# Side-chain swaps in a minibinder against a bacterial YdhG-like protein

The target is a bacterial YdhG-like domain-containing protein.

Target sequence: MTNADPAFQTPSVAAAFAAFPDAARPHLLDLRRLILETAAQTPGVGALQEVLKWGQPAYLTAQSKSGSTIRLGVPKTGGVAIYTHCQTTLISDFRAILPDAFRYEGNRAILLDTGEALQEDRLCMFIASALTYHLRKRVSGKSLSEV

Starting binder: QKLSVEEANARLRLLFRIQLAEFERALRKEGYSPDEIISIMREYRALFRRFRRRRAAARRARGEGGEEGAKADAKVEEQDEKEQEEHEERERRQ

Structure prediction before any mutation:
Amino acid sequence: MTNADPAFQTPSVAAAFAAFPDAARPHLLDLRRLILETAAQTPGVGALQEVLKWGQPAYLTAQSKSGSTIRLGVPKTGGVAIYTHCQTTLISDFRAILPDAFRYEGNRAILLDTGEALQEDRLCMFIASALTYHLRKRVSGKSLSEV
Amino acid sequence: QKLSVEEANARLRLLFRIQLAEFERALRKEGYSPDEIISIMREYRALFRRFRRRRAAARRARGEGGEEGAKADAKVEEQDEKEQEEHEERERRQ
């Protein structure tokens, strides 16, 4: 697979990716590609809205309302992170099943090293879980915003 | 503490099965037909199969696993295909 990236939906998100440290940007672009690819291939998710939240690229199921928002960033500890809403069970469920696969931060993040290849199969499952969270749970997602 | 590859794969497959069941239940609650559910579940499995194959190929390119790794990968593919067939048979009977 080439490193060609889908076009950014807004100049502000493009600028945020350009502003990431050189060491982190390739992984963050790969994570972006995984998020968009997973959304396109997961029925019920529909088009994602790509925006900034707290200066971070954020991916919302704004039309379908099928899932929880995913954000990408560079944590203070270095590397890269995938953030989810802390009130979901996404992180705790994944930590319970695969405690050593990733570094987990609280109930809101998977932390990844830039020096290791992405575990795409596990990340795809996590991303799909996030993007279908409310669809699968039918507990809080029909009309409510995550943030 | 550290999981073997075999243990990690088994746990990932279990999580996947749980999520499939949740997804199927949600689709049925929304009124999707059995044929629609079969089609959607097939696409969902194909997504994970694609990423699983990508990871296996990357491991082989790094010289990891060898013949035993290739046999383990084939077994996972066979198990996934069997589970997909069983699901579709079960859904068609509804």
């Amino acid at each position: 697979m080439t490193n060609a990236d889908p076009a950014f939906q807004t100049p502000s998100v493009a600028a945020a990716f350009a502003a990431f440290p050189d060491a982190a940007r390739p992984h963050l672009l790969d994570l972006r590609r995984l998020i968009l690819e997973t959304a396109a291939q997961t029925p019920g998710v529909g088009a994602l809205q790509e925006v900034l939240k707290w200066g971070q690229p954020a991916y919302l199921t704004a039309q379908s309302k099928s899932g929880s928002t995913i954000r990408l960033g560079v944590p203070k500890t270095g590397g890269v992170a995938i953030y989810t809403h802390c009130q979901t069970t996404l992180i705790s469920d994944f930590r319970a099943i695969l405690p050593d696969a990733f570094r987990y931060e609280g109930n809101r993040a998977i932390l990844l090293d830039t020096g290791e290849a992405l575990q795409e199969d596990r990340l795809c499952m996590f991303i799909a879980s996030a993007l279908t969270y409310h669809l699968r749970k039918r507990v809080s997602g029909k009309s409510l915003s995550e943030v | 503490q550290k999981l073997s590859v075999e243990e990690a794969n088994a746990r990932l497959r279990l999580l996947f099965r749980i999520q499939l069941a949740e997804f199927e239940r949600a689709l049925r609650k929304e009124g999707y037909s059995p044929d629609e559910i079969i089609s959607i579940m097939r696409e969902y499995r194909a997504l994970f199969r694609r990423f699983r194959r990508r990871r296996a190929a990357a491991r082989r390119a790094r010289g990891e696993g060898g013949e035993e790794g290739a046999k383990a990968d084939a077994k996972v593919e066979e198990q996934d295909e069997k589970e997909q067939e069983e699901h579709e048979e079960r859904e068609r009977r509804q």

Every structure and outcome here comes from computer prediction, with nothing measured in a lab.

## L3F/F51I

What happens when the binder gains a ring in a loop and loses one on helix 2? L3F/F51I ranks worse than the start and is dropped. Phe3 packs against the target's Pro99 and Asp100, which leucine only grazed. Ile51 keeps the target's Asp121 and Cys124 but misses Leu34 and Glu120. This round alone cannot assign the loss to either swap.

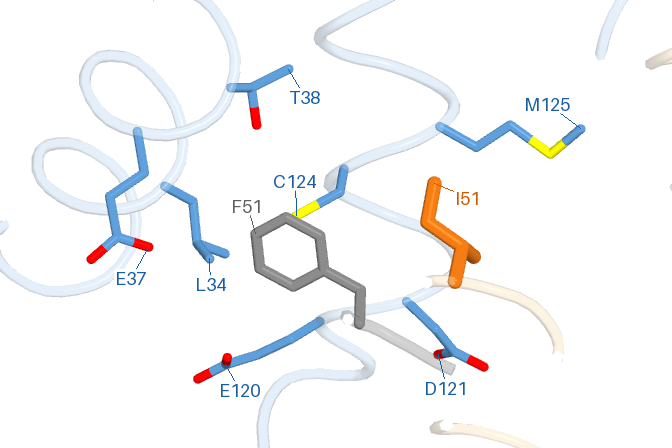
F51I near target Leu34, Glu120, Asp121 and Cys124, with the old side chain gray, the new one orange and target residues blue. Here and below, any dashes link polar atoms that lie close in one sampled model; only those that persist from model to model count as bonds in the text.

## E30R/Y44N

How does a charge reversal combine with trading tyrosine for a small amide? E30R/Y44N is a large predicted loss. In the start, binder Glu30 just brushes target Arg138, while binder Tyr44 rests on target Thr42 and Ala128. The variant cannot be placed reliably, so charge repulsion and lost ring packing remain guesses.

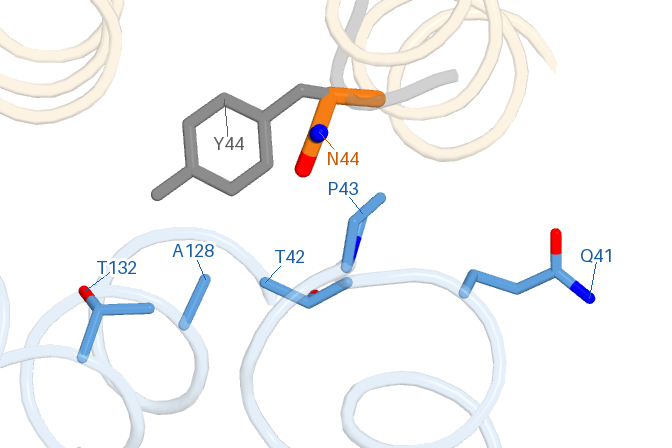
Y44N beside target Thr42, Pro43 and Ala128.

## F51I

What does F51I do by itself? It ranks worse, so the start stays. Isoleucine still meets the target's Glu120, Asp121 and Cys124, but no longer Leu34. That contact also vanishes in the first round, suggesting that the ring's reach matters as well as its hydrophobicity.

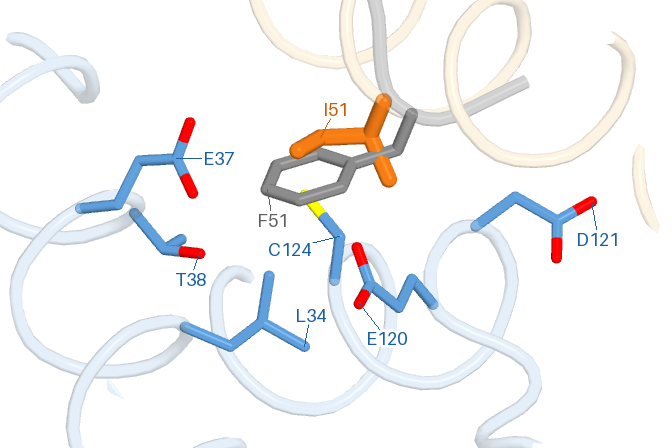
F51I among target Leu34, Glu120, Asp121 and Cys124.

## L12V

Does one carbon fewer on helix 1 matter? L12V brings a large predicted gain and is carried forward. Valine keeps the target's Leu98 and Arg122 but leaves Met125. Binder Leu15 now reaches target Leu98, and binder Gln19 lies against target Met125 and hydrogen bonds to its backbone. The shorter side chain may let the helix settle better, outweighing losses such as the salt bridge from binder Glu22 to target Lys137.

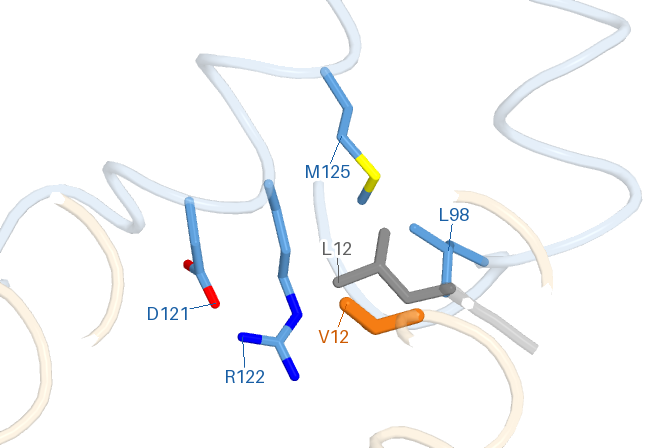
L12V with target Leu98, Arg122 and Met125.

## Y44F

What if binder Tyr44 gives up only its hydroxyl? Y44F is computed to be unfavorable against the best design so far. The ring retains the target's Thr42 and Ala128 but loses Pro43 and Cys124, and polar contacts elsewhere rearrange. The hydroxyl may help seat the ring across this patch.

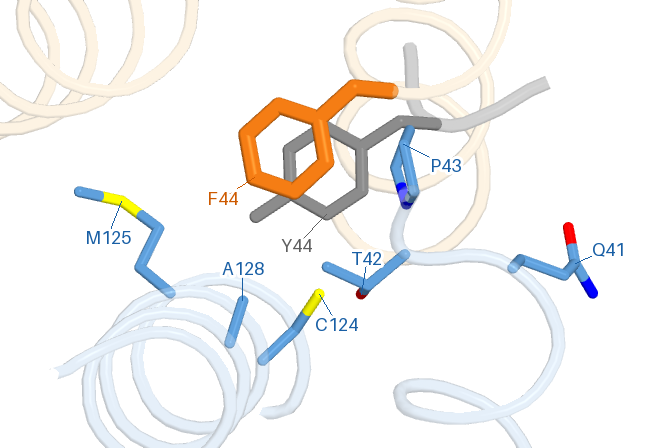
Y44F near target Thr42, Pro43, Cys124 and Ala128.

## R54T

Can threonine stand in for an arginine on helix 2? R54T ranks far worse. Binder Arg54 forms salt bridges with the target's Glu37 and Glu120, whereas threonine finds no lasting contact. Short and neutral, it presumably lacks both the reach and the charge for this acidic patch.

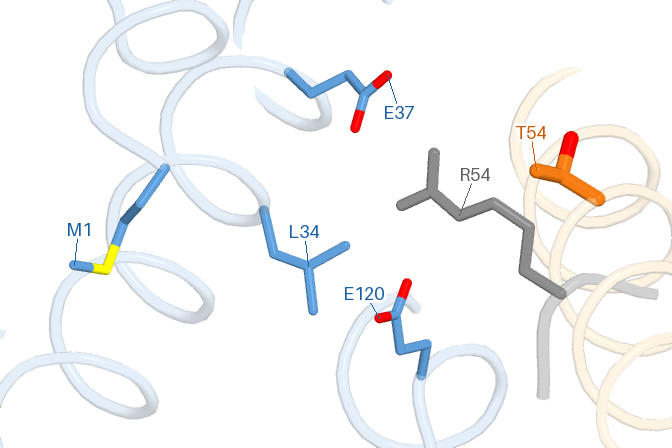
R54T with target Glu37 and Glu120.

## A8E/F23I

What follows when helix 1 gains an acid and sheds a ring? A8E/F23I ranks better, and both swaps join L12V in the best design so far. Ala8 hardly touched target Leu98, while Glu8 forms a salt bridge with target Arg122. Phe23 spanned the target's Thr42, Pro43, Ala128, Thr132 and Arg136, while Ile23 sits on its Leu135 and Arg136.

The binder also shifts, changing the partners of several residues, and its Glu22 again pairs with target Lys137. Charge pairing or the new seating could explain the gain, but neither swap is tested alone.

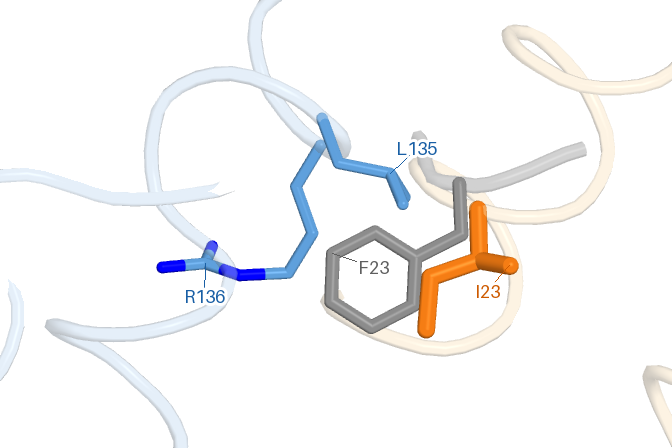
F23I beside target Leu135 and Arg136, with the old binder laid onto the new pose.

## F51D

How does aspartate fare at binder position 51? F51D is computed to be strongly unfavorable. Phe51 by now covers the target's Cys124, Met125 and Ala128. Aspartate holds no steady contact, and the binder moves. A short, charged group probably suits this nonpolar surface poorly, since burying it means giving up water with little in return.

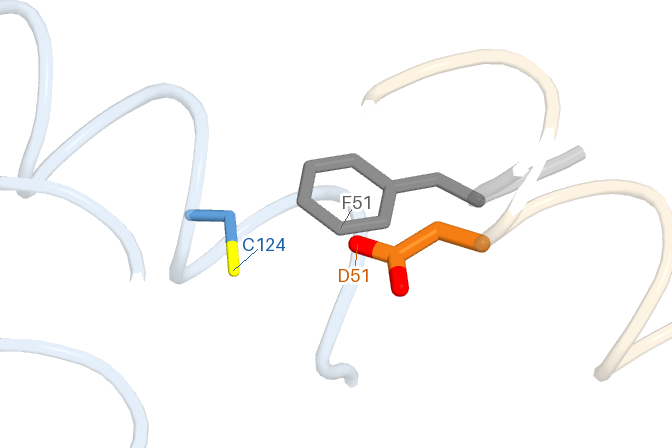
F51D near target Cys124, with the old binder laid onto the new pose.

## K29G

And if binder Lys29 loses its whole side chain? K29G ranks about the same and is not kept. Lysine lies against target Val139, while glycine only skims target Lys142. The contact between helix 1 and that valine appears to contribute little.

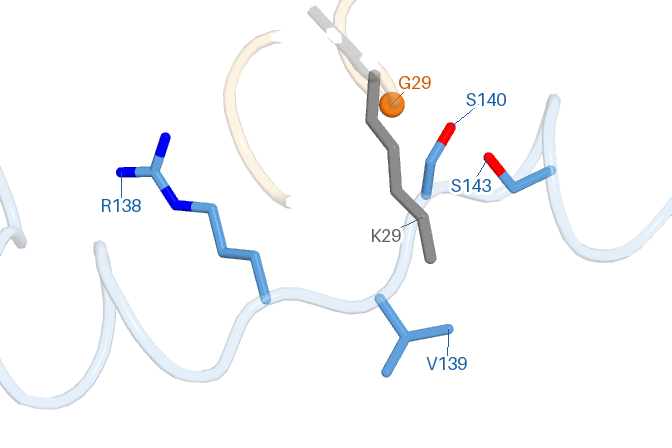
K29G near target Arg138, Val139 and Ser140.

## Y44V

Can a compact hydrophobic residue take the place of binder Tyr44? The predicted loss from Y44V is large. In the current pose, tyrosine packs against target Pro43 and hydrogen bonds to its backbone. Valine touches the proline but cannot make that bond. The binder shifts and loses contacts with the target's Leu135, Arg136 and Lys137, so tyrosine may help set the whole orientation.

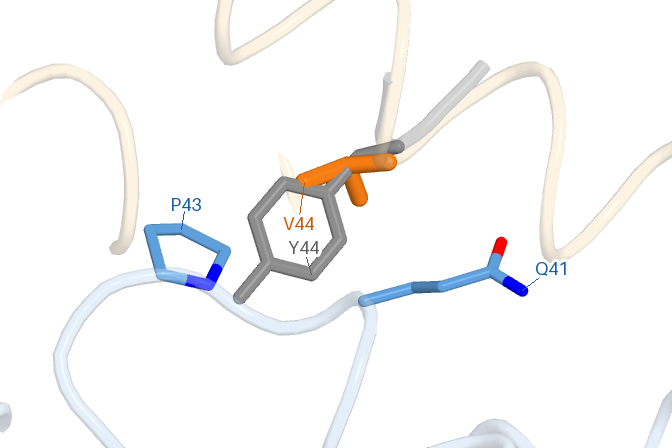
Y44V near target Gln41 and Pro43, with the old binder laid onto the new pose.

## K29F/L47I

What about a ring at position 29 together with leucine's isomer at 47? K29F/L47I ranks worse. Phe29 meets target Val139 as lysine did. On helix 2, Ile47 touches target Pro43 in place of Gln41 and Thr42, and binder Arg50 loses its hydrogen bond to the backbone of target Gln41. Branching closer to the backbone may disturb the fit, though either swap could be responsible.

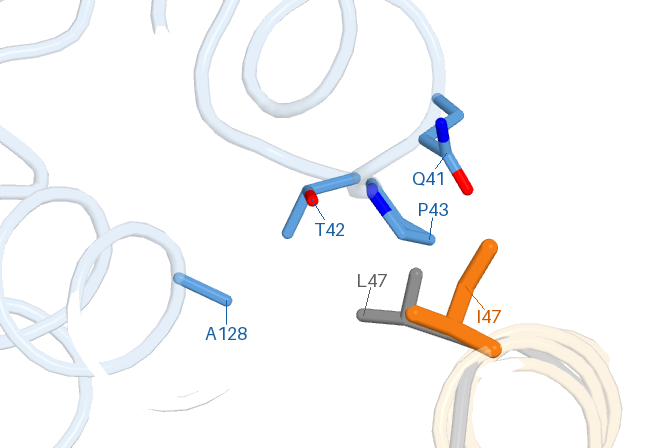
L47I beside target Gln41, Thr42 and Pro43.

## L15V/I23L

How sensitive is helix 1 to the shapes of its aliphatic side chains? L15V/I23L leaves the ranking essentially unchanged and is set aside. Val15 keeps target Ile97 and exchanges Phe94 for Leu98. Leu23 keeps target Leu135 but leaves Arg136. New packing, including binder Leu14 on target Ile97, may make up the difference.

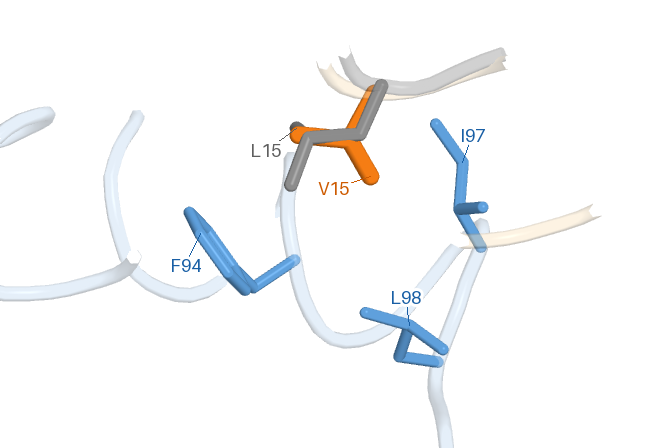
L15V with target Phe94, Ile97 and Leu98.

## E22Y/L47Y

What does a new tyrosine on each helix do? E22Y/L47Y ranks far worse, with no dependable model of the complex. Binder Glu22 had paired with the target's Arg136 and Lys137, and binder Leu47 had fitted against its Gln41 and Thr42. Lost charge and added bulk are both plausible causes, but there are no new contacts to check them against.

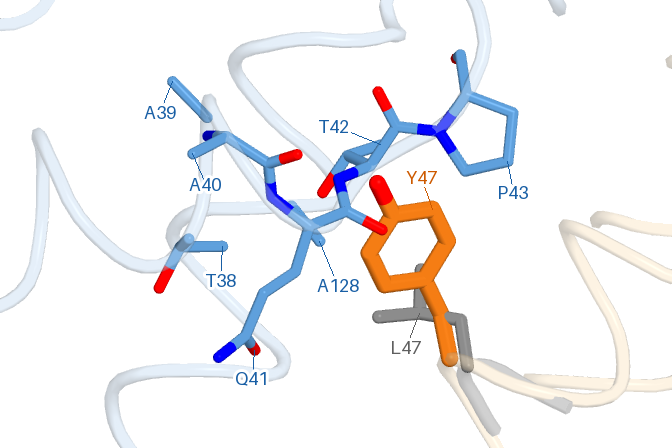
L47Y near target Gln41, Thr42 and Pro43, with the variant laid onto the earlier design's pose.

## L15V/R55Y

Suppose valine at 15 comes with tyrosine at 55: which way does it go? L15V/R55Y is computed to be roughly neutral and is not adopted. Val15 keeps the target's Phe94 and Ile97 and adds Leu98. Tyr55 keeps the target's Asp121 and Met125 and adds Arg122. Arg55 makes no salt bridge in this pose, which may be why a ring can replace it.

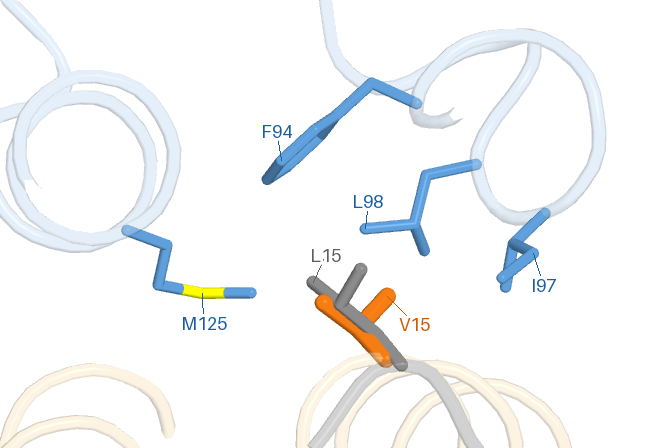
L15V among target Phe94, Ile97, Leu98 and Met125.

## L47Q

Does binder position 47 have to be hydrophobic? L47Q ranks level with the best design so far, which keeps its leucine. Glutamine gives up target Gln41 but stays against Thr42 and hydrogen bonds to it. The polar contact may offset the lost packing.

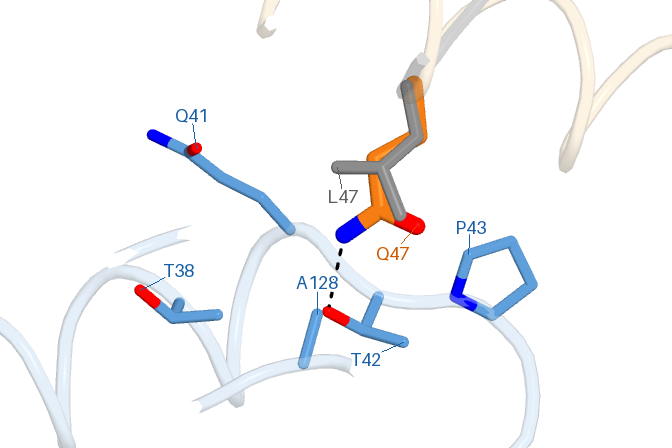
L47Q beside target Gln41 and Thr42.

## K29R/Y44A

How does the binder respond to arginine at 29 and alanine at 44? K29R/Y44A is a predicted loss. Arg29 leaves target Val139 and only grazes Arg138, while Ala44 loses both the packing and the hydrogen bond at target Pro43. Earlier rounds cast suspicion on Y44A, though it is not isolated. The contacts do not explain why this pair costs less than Y44V.

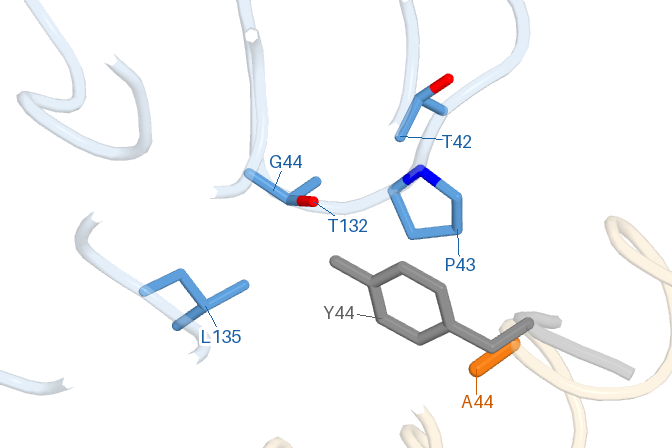
Y44A near target Thr42, Pro43 and Gly44.

## Q19M

What if an amide on helix 1 becomes a thioether? Q19M makes no clear difference to the prediction, and glutamine stays. Binder Gln19 hydrogen bonds to target Ser129 and leans on Arg136. Methionine packs against both, so filling the space may serve as well as making the bond.

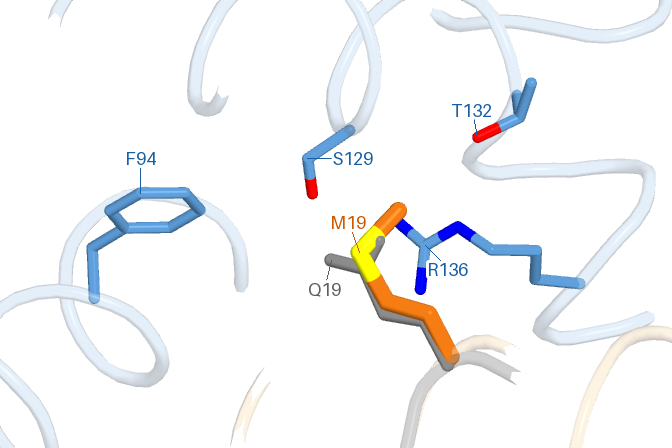
Q19M with target Ser129 and Arg136.

## I18L

Does moving a methyl branch at binder position 18 register? I18L ranks about the same and is left out. Either side chain makes only glancing contact with target Ile97, so its shape probably has little bearing on the interface.

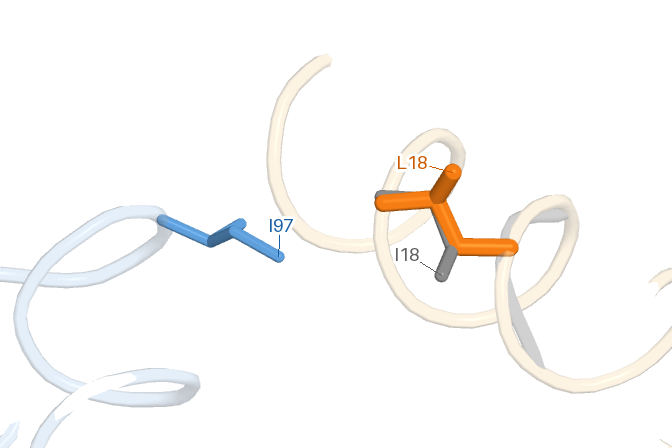
I18L beside target Ile97.

## The resulting design

The best design overall carries A8E/L12V/F23I. It ranks far better than the start, and its interface is predicted with confidence.

Final binder: QKLSVEEENARVRLLFRIQLAEIERALRKEGYSPDEIISIMREYRALFRRFRRRRAAARRARGEGGEEGAKADAKVEEQDEKEQEEHEERERRQ

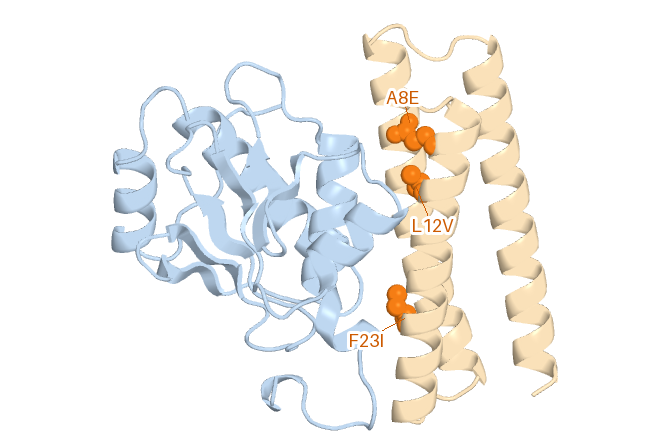
The whole final complex, with the target pale blue, the binder pale orange and the side chains changed by A8E/L12V/F23I as orange spheres.

## What this target wants from a binder

On binder helix 2, the predictions favor tyrosine at 44, with its ring and hydroxyl at target Pro43. They favor phenylalanine at 51 over the target's Cys124, Met125 and Ala128, and a long, positive side chain at 54 facing target Glu120. Every variant altering one of these positions ranks worse.

On helix 1, they favor valine over leucine at 12, next to the target's Leu98 and Met125. Binder Glu8 and Ile23 are favored as a pair, the acid facing target Arg122 and the aliphatic chain on target Leu135 and Arg136. Binder Glu22 complements the target's Arg136 and Lys137, though it is never tested alone.

Binder positions 15, 18, 19, 29 and 55 each accept a swap with little predicted change, as does 47 with glutamine. The predictions argue against the pairs that put isoleucine or tyrosine at 47, and against trimming Tyr44, putting a smaller or acidic residue at 51, or making position 54 short and neutral.